# Fitting an antibody to a DUF2283 domain

How do you grip a small protein whose strands and loops mix polar, charged and greasy side chains? Covering a polar group costs it its water, so a binder has to offer a hydrogen bond or an opposite charge in return, while still fitting closely against the nonpolar parts. That is our problem with this DUF2283 domain-containing protein from Gimesia.

Here is the target: MTNKKFHLQQHPGAAYLKLPDYPEKLAPGEIAIAKSVDIHSLIEDYDGPRLCLDFDQAGRPIGIEIVYSGDEYD

We start from this antibody Fv: VH: QVQLKESGPGLVAPSQSLSITCTVSGFSDPYDSVNWIRQPPGKGLEWLGMIMYYGGTFYNSALKSRLSITKDNSKSQVFLKMNSLQTDDTARYYCARSNIRIPVDTGFKYWGQGTLVTVSA VL: DIQMTQTTSSLSASLGDRVTISCRASHDIENNLNWYQQKPDGTLKLLIYYASNLQSGVPSRFSGSGSGTDYSLTISNLEQEDVATYFCQQLIGKSVTFGGGTKLEIK

Residues are numbered sequentially along each chain, not by an antibody convention. Every structure and binding effect here is a model's prediction, and none is an experimental finding. A script chooses the mutations, and each mutant is built on the best design so far and compared with it.

## Heavy-chain Ile100Glu + light-chain Glu30Asp

This pair is predicted to be harmful. It puts a charge in place of a hydrophobic side chain in CDR-H3 and shortens an acid in CDR-L1. Neither the starting antibody nor the mutant settles into a reliable position on the target, so we have no contacts to explain the result.

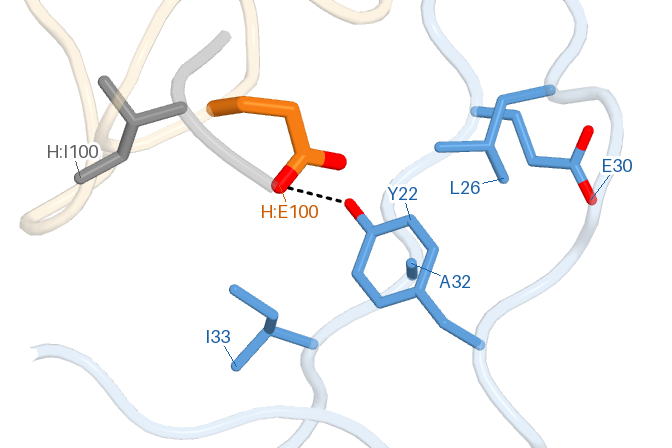
Heavy-chain Ile100Glu near target Tyr22, Leu26 and Ile33, with the old binder laid onto the new pose, the old side chain gray, the new one orange and target residues blue. These views use one predicted model apiece and draw its polar contacts as dashes; some don't hold up in repeat predictions, and the text doesn't count them.

## Heavy-chain Phe58Tyr + light-chain Tyr50Gln

Here the mutant underperforms in silico. The CDR-H2 ring gains a hydroxyl, while CDR-L2 trades a ring for a flexible amide. The placement stays uncertain, and we keep the starting design.

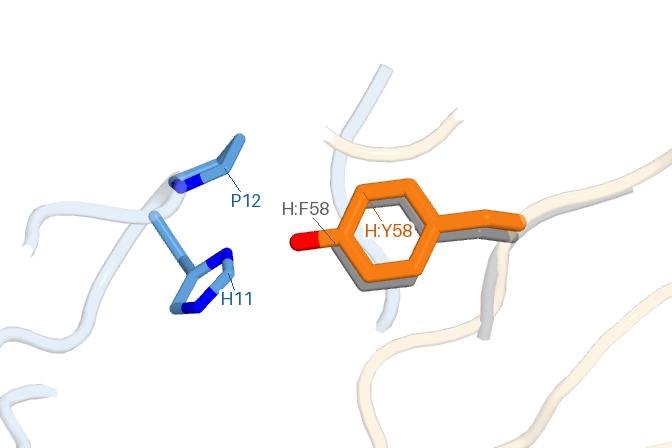
Heavy-chain Phe58Tyr near target His11 and Pro12, with the old binder overlaid on the new pose.

## Heavy-chain Met52Phe + Arg101Tyr + light-chain Leu91Phe + Lys94Met

We expect a weaker binder from these four. They add aromatic rings to CDR-H2, CDR-H3 and CDR-L3 and remove two positive charges. The greasier surface still yields no dependable pose, so the cause remains open.

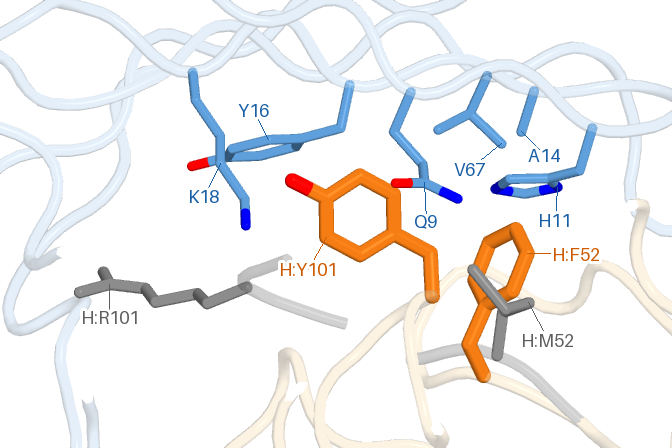
Heavy-chain Arg101Tyr and Met52Phe near target His11, Tyr16 and Val67, with the old binder overlaid on the new pose.

## Heavy-chain Gly56Ile + Pro103Val + light-chain Tyr50Ala + Leu91Tyr

This set is predicted to be harmless, leaving us about where we began. Replacing glycine in CDR-H2 and proline in CDR-H3 changes the shapes those loops can take, while CDR-L2 loses a ring and CDR-L3 gains one. No clear binding mode emerges, and nothing carries forward.

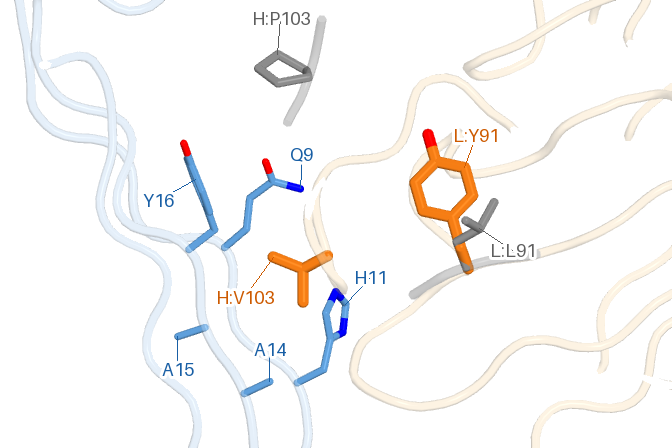
Heavy-chain Pro103Val and light-chain Leu91Tyr near target Gln9, His11 and Tyr16, with the old binder overlaid on the new pose.

## Heavy-chain Phe58Arg + light-chain Tyr49Thr + Leu91Asn + Lys94Val

The mutant is predicted to bind more weakly. CDR-H2 and the light-chain framework each give up a ring, and CDR-L3 swaps leucine for an amide and lysine for a small hydrophobe. Again we have no trustworthy interface to inspect.

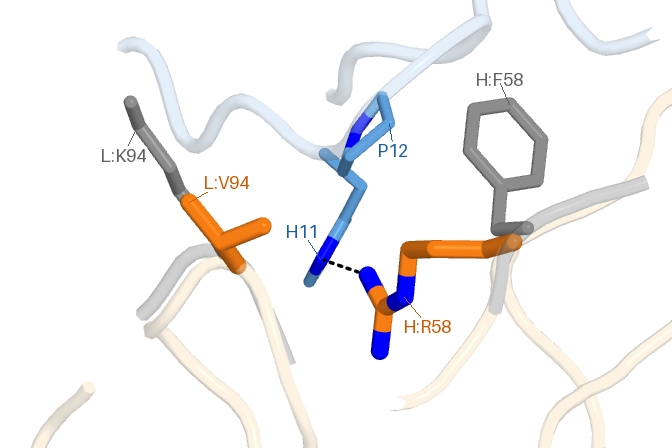
Heavy-chain Phe58Arg and light-chain Lys94Val near target His11 and Pro12, with the old binder overlaid on the new pose.

## Heavy-chain Tyr31Asp + Phe58Gly + Thr106Asp + light-chain Gly93Ser

Together these are predicted to be harmful. CDR-H1 and CDR-H3 gain acids, CDR-H2 loses a whole side chain, and CDR-L3 loses a flexible glycine. Extra negative charge might suit an acidic target poorly, but with the pose unresolved, that is only a guess.

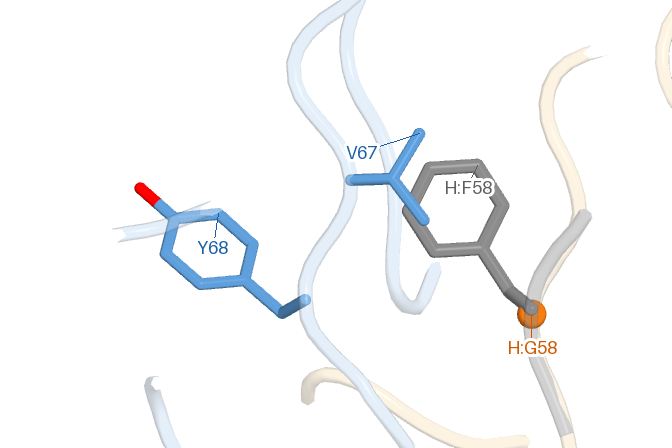
Heavy-chain Phe58Gly near target Val67 and Tyr68, with the old binder overlaid on the new pose.

## Heavy-chain Thr57Asn + Phe58Val + Arg101Ser + light-chain Asn32Tyr

This combination underperforms in silico. CDR-H2 gains an amide and loses a ring, CDR-H3 loses its long cation, and CDR-L1 gains a tyrosine. There are no reliable contacts to tell us why, and the starting design stays.

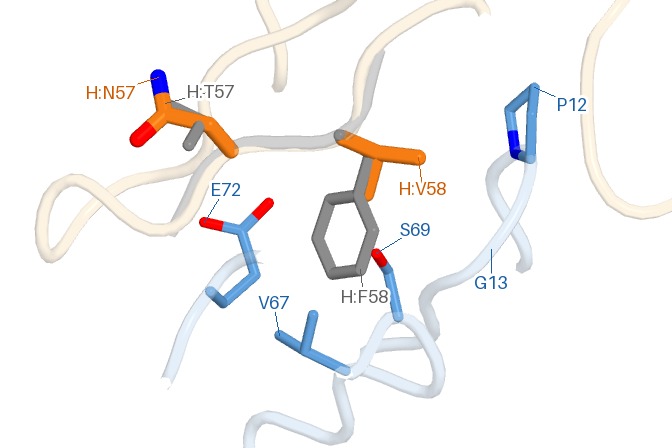
Heavy-chain Phe58Val and Thr57Asn near target Pro12, Val67 and Glu72, with the old binder overlaid on the new pose.

## Heavy-chain Met52Leu + Ser98His + Val104Glu + light-chain Asn32Tyr

This mutant is predicted to bind far more tightly, and it becomes the best design so far. Where there was no settled pose, we now have an interface to read.

In the heavy chain, Leu52 of CDR-H2 rests against target Gly13, where the lack of a side chain allows a close approach. In CDR-H3, His98 lies against target Pro12 and hydrogen-bonds to its backbone, while Glu104 forms a salt bridge with target Lys18. Light-chain Tyr32 covers target Gln9 and Gln10 and hydrogen-bonds to the Gln10 backbone.

Notice that histidine and tyrosine each offer both a flat face and a polar group, which plausibly suits this strand and turn. We cannot credit one mutation, though, and the same tyrosine appears in the previous, unsuccessful mutant.

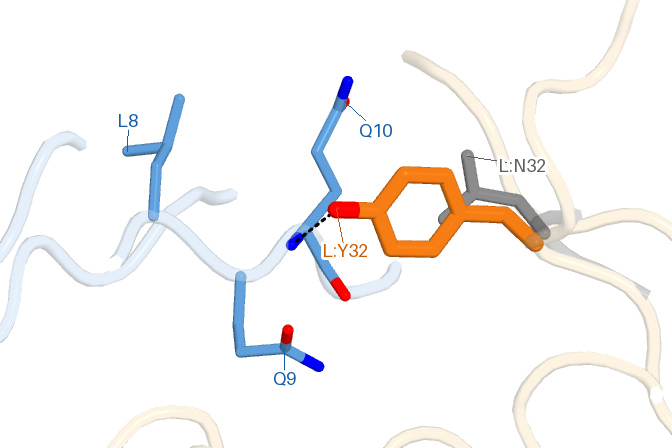
Light-chain Asn32Tyr near target Leu8, Gln9 and Gln10, with the old binder overlaid on the new pose.

## Heavy-chain Phe27Leu + Tyr59Phe + Arg101Gly + Asp105Gly

We expect a much weaker binder here, and the defined pose disappears. Before mutation, heavy-chain Arg101 forms salt bridges with target Asp54 and Glu65, hydrogen-bonds to Ser36, and lies against Ile33. Glycine can do none of this, which makes it the leading suspect.

Heavy-chain Tyr59 and Asp105 use their backbones to bond to target Asp71 and His11, respectively, and Phe27 only grazes target Ile31. Their replacement could matter too, and two new glycines may loosen CDR-H3.

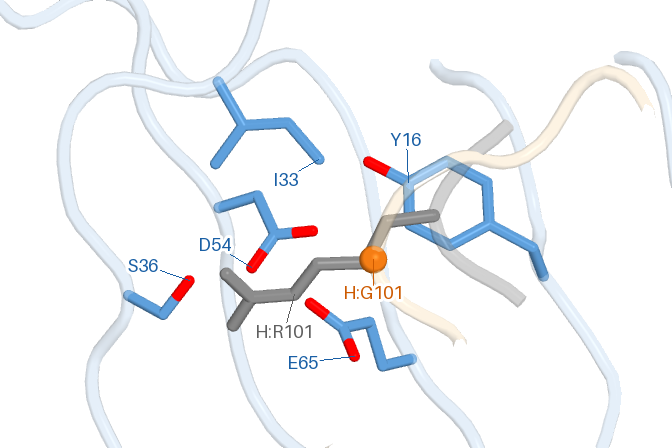
Heavy-chain Arg101Gly with target Ile33, Ser36, Asp54 and Glu65.

## Heavy-chain Phe58His + Ile102Asn + Thr106Asn + light-chain Val96Lys

These mutations are predicted to be very harmful, again leaving no reliable pose. In the best design so far, heavy-chain Phe58 lies across target Tyr68, Ser69 and Gly70, and light-chain Val96 sits against target Pro12. Heavy-chain Ile102 and Thr106 make only glancing contacts around target His11.

All four replacements are more polar. Putting a lysine charge against a proline ring may be especially costly, though we cannot separate it from the rest.

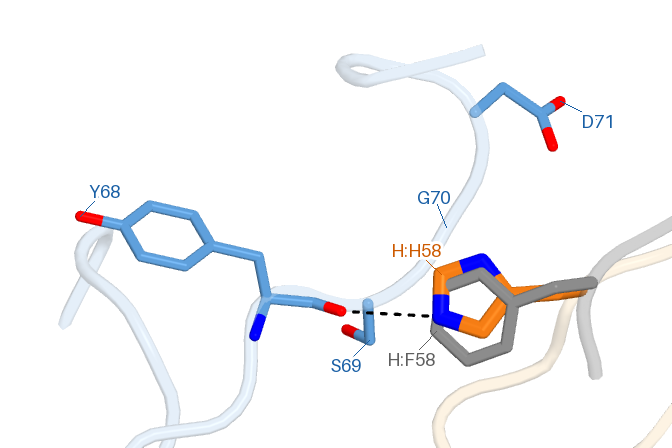
Heavy-chain Phe58His with target Tyr68, Ser69, Gly70 and Asp71.

## Light-chain Ile92Thr + Lys94Arg

This CDR-L3 pair is predicted to be helpful, and we carry both forward. Light-chain Ile92 only brushes target Gln10, and the smaller, polar threonine brushes His11 and Pro12 as well. Light-chain Lys94 lies against target Tyr68, whereas arginine just reaches Asp74.

Arginine's broad cationic tip may suit the target's acidic tail, but such faint contacts do not really explain the gain.

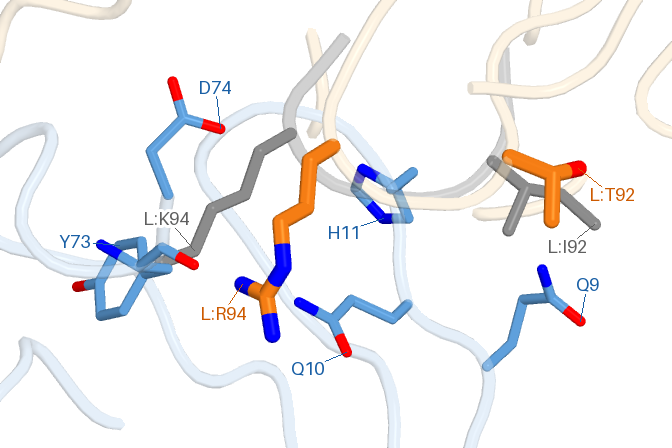
Light-chain Lys94Arg and Ile92Thr near target Gln10, His11 and Asp74, with the old binder overlaid on the new pose.

## Heavy-chain Tyr31Lys + Phe58His + Glu104Ile + light-chain Gly93His

The mutant is predicted to bind more weakly, so we leave it behind. Yet look at what it gains. Heavy-chain Tyr31 and Glu104 have no steady partners in the best design so far, the earlier bridge to target Lys18 having lapsed. Now Lys31 pairs with target Glu65, and Ile104 touches target His7 and bonds through its backbone to Gln9. Light-chain His93 presses on target Gln10, which glycine only skims.

But the pose shifts. Heavy-chain His58 leaves target Tyr68 and Ser69 for Pro12 and Gly13, keeping Gly70 and hydrogen-bonding to its backbone. Heavy-chain Thr57 loses its backbone bond with target Asp71, and Ile102 comes off target Ile31. The new contacts apparently fail to pay for the old.

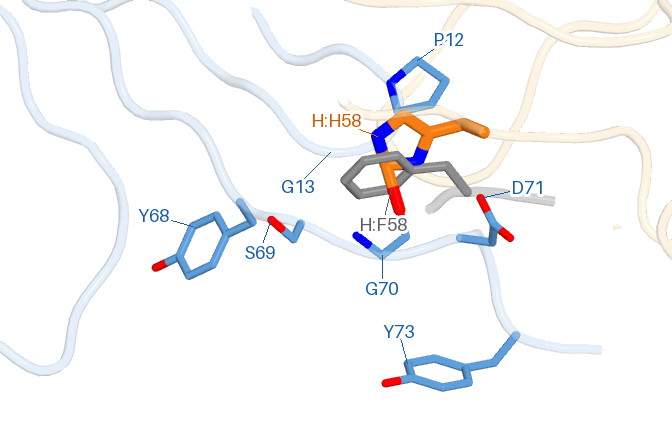
Heavy-chain Phe58His with target Pro12, Gly13, Tyr68 and Gly70.

## Heavy-chain Tyr54Asp + Thr57Lys + light-chain Tyr50Ile + Leu91Phe

This mutant outperforms in silico, and all four mutations carry forward. Heavy-chain Lys57 keeps threonine's backbone bond with target Asp71, adds one with Glu72, and forms salt bridges with Glu72 and Asp74. A long cation seems well matched to this acidic tail. Nearby, heavy-chain Tyr59 gains a hydrogen bond to target Glu72.

In the light chain, Ile50 reaches target Gln9, where tyrosine has no steady contact, although Tyr32 lets go of that glutamine. Phe91 extends leucine's contact with target Pro12 across Gln10 and His11. This same phenylalanine features in an earlier losing mutant, so context probably matters.

There is also a trade. Heavy-chain Asp54 gives up tyrosine's contact with target Val67 and its bond to the Tyr68 backbone. It stays against target Arg50, a reasonable neighbor for an acid, though no salt bridge appears.

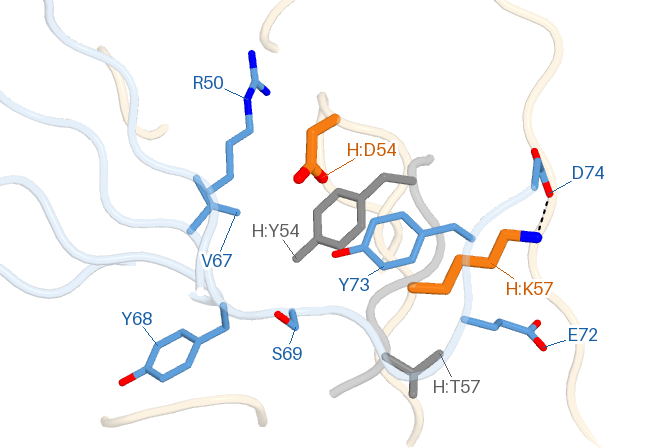
Heavy-chain Thr57Lys and Tyr54Asp with target Arg50, Val67, Glu72 and Asp74.

## Heavy-chain Phe58Leu + Tyr59Val + Ile100Leu + light-chain Thr92His

Much weaker binding is predicted for this set, and we discard it. Heavy-chain Leu58 abandons the target's Tyr68 to Gly70 stretch for Pro12 and Tyr73, and Val59 loses tyrosine's hold on target Asp71 and Glu72. Heavy-chain Leu100 keeps target Ala14 but drops isoleucine's contacts with His11 and Glu65. Light-chain position 92 remains peripheral.

The pose shifts, pulling heavy-chain Leu52 off target Gly13 and Tyr53 off target Glu65 and Val67. A new salt bridge from heavy-chain Asp54 to target Arg50 does not rescue it. The likely lesson is that shape matters as well as hydrophobicity.

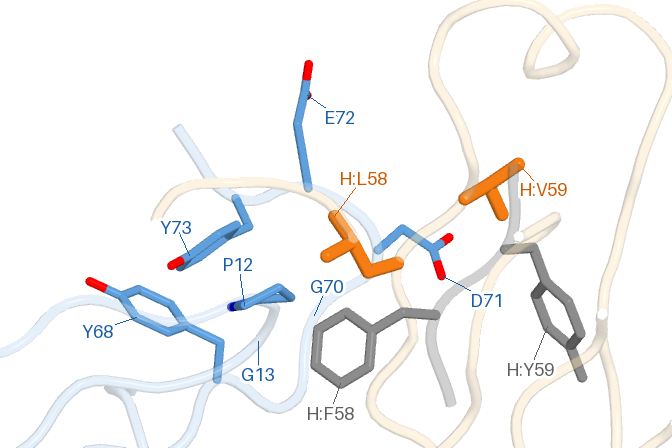
Heavy-chain Phe58Leu and Tyr59Val with target Pro12, Tyr68, Asp71 and Glu72.

## Heavy-chain Asp54Ile + Phe108Ile

The pair is expected to give a far weaker binder. Heavy-chain Ile54 keeps aspartate's contact with target Arg50 and adds Val67, while Ile108 in CDR-H3 loses phenylalanine's light touch on target Pro12.

Despite some new packing elsewhere, heavy-chain Leu52 and Tyr53 lose the same contacts as in the previous mutant. Perhaps Ile54 crowds its neighbors, or perhaps Phe108 supports the loops from beneath. This pair cannot tell us which.

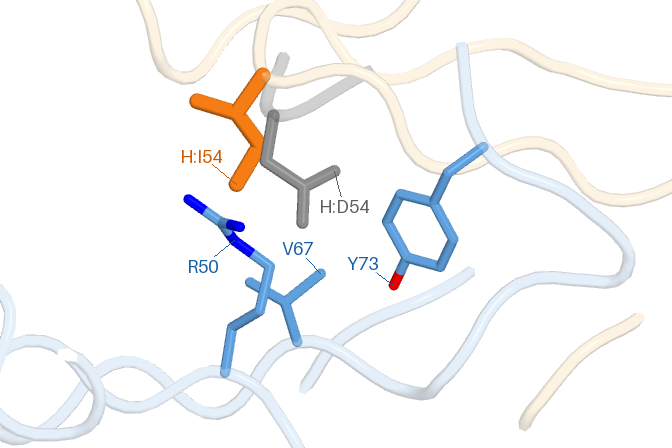
Heavy-chain Asp54Ile with target Arg50, Val67 and Tyr73.

## What this target wants

The best design overall carries heavy-chain Met52Leu + Tyr54Asp + Thr57Lys + Ser98His + Val104Glu and light-chain Asn32Tyr + Tyr50Ile + Leu91Phe + Ile92Thr + Lys94Arg. It has a confidently modelled interface and is predicted to bind far more tightly than the start.

Its sequence is: VH: QVQLKESGPGLVAPSQSLSITCTVSGFSDPYDSVNWIRQPPGKGLEWLGMILYDGGKFYNSALKSRLSITKDNSKSQVFLKMNSLQTDDTARYYCARHNIRIPEDTGFKYWGQGTLVTVSA VL: DIQMTQTTSSLSASLGDRVTISCRASHDIENYLNWYQQKPDGTLKLLIYIASNLQSGVPSRFSGSGSGTDYSLTISNLEQEDVATYFCQQFTGRSVTFGGGTKLEIK

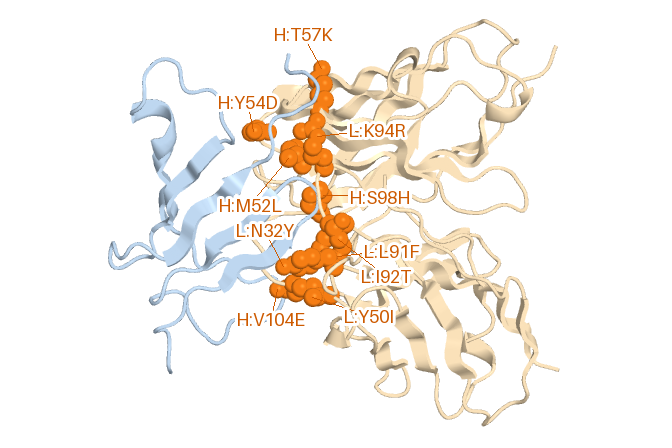
The whole final complex, with the target pale blue, the binder pale orange and side chains that differ from the start as orange spheres.

First, the predictions favor close packing around target Gln9 to Ala14. Rings at heavy-chain His98 and light-chain Tyr32 and Phe91 supply it, alongside aliphatic side chains at heavy-chain Met50, Leu52 and Ile100 and light-chain Ile50. Light-chain Gly93 adds a backbone bond to target Gly13.

Second, they favor cations that reach the target's acids. Heavy-chain Arg101 pairs with target Asp54 and Glu65, and heavy-chain Lys57 with target Glu72 and Asp74. In the final model, heavy-chain Lys64 and light-chain Arg94 both pair with target Asp71.

Third, they favor aromatics at heavy-chain Tyr53, Phe58 and Tyr59, along target Glu65 to Glu72, with Asp54 of the heavy chain beside target Arg50.

Since these mutations come in groups, the warnings are inferences too. The predictions argue against stripping heavy-chain Arg101, replacing the CDR-H2 rings with smaller aliphatic groups, putting charge against target Pro12, or gaining a new contact at the price of those that already hold the pose.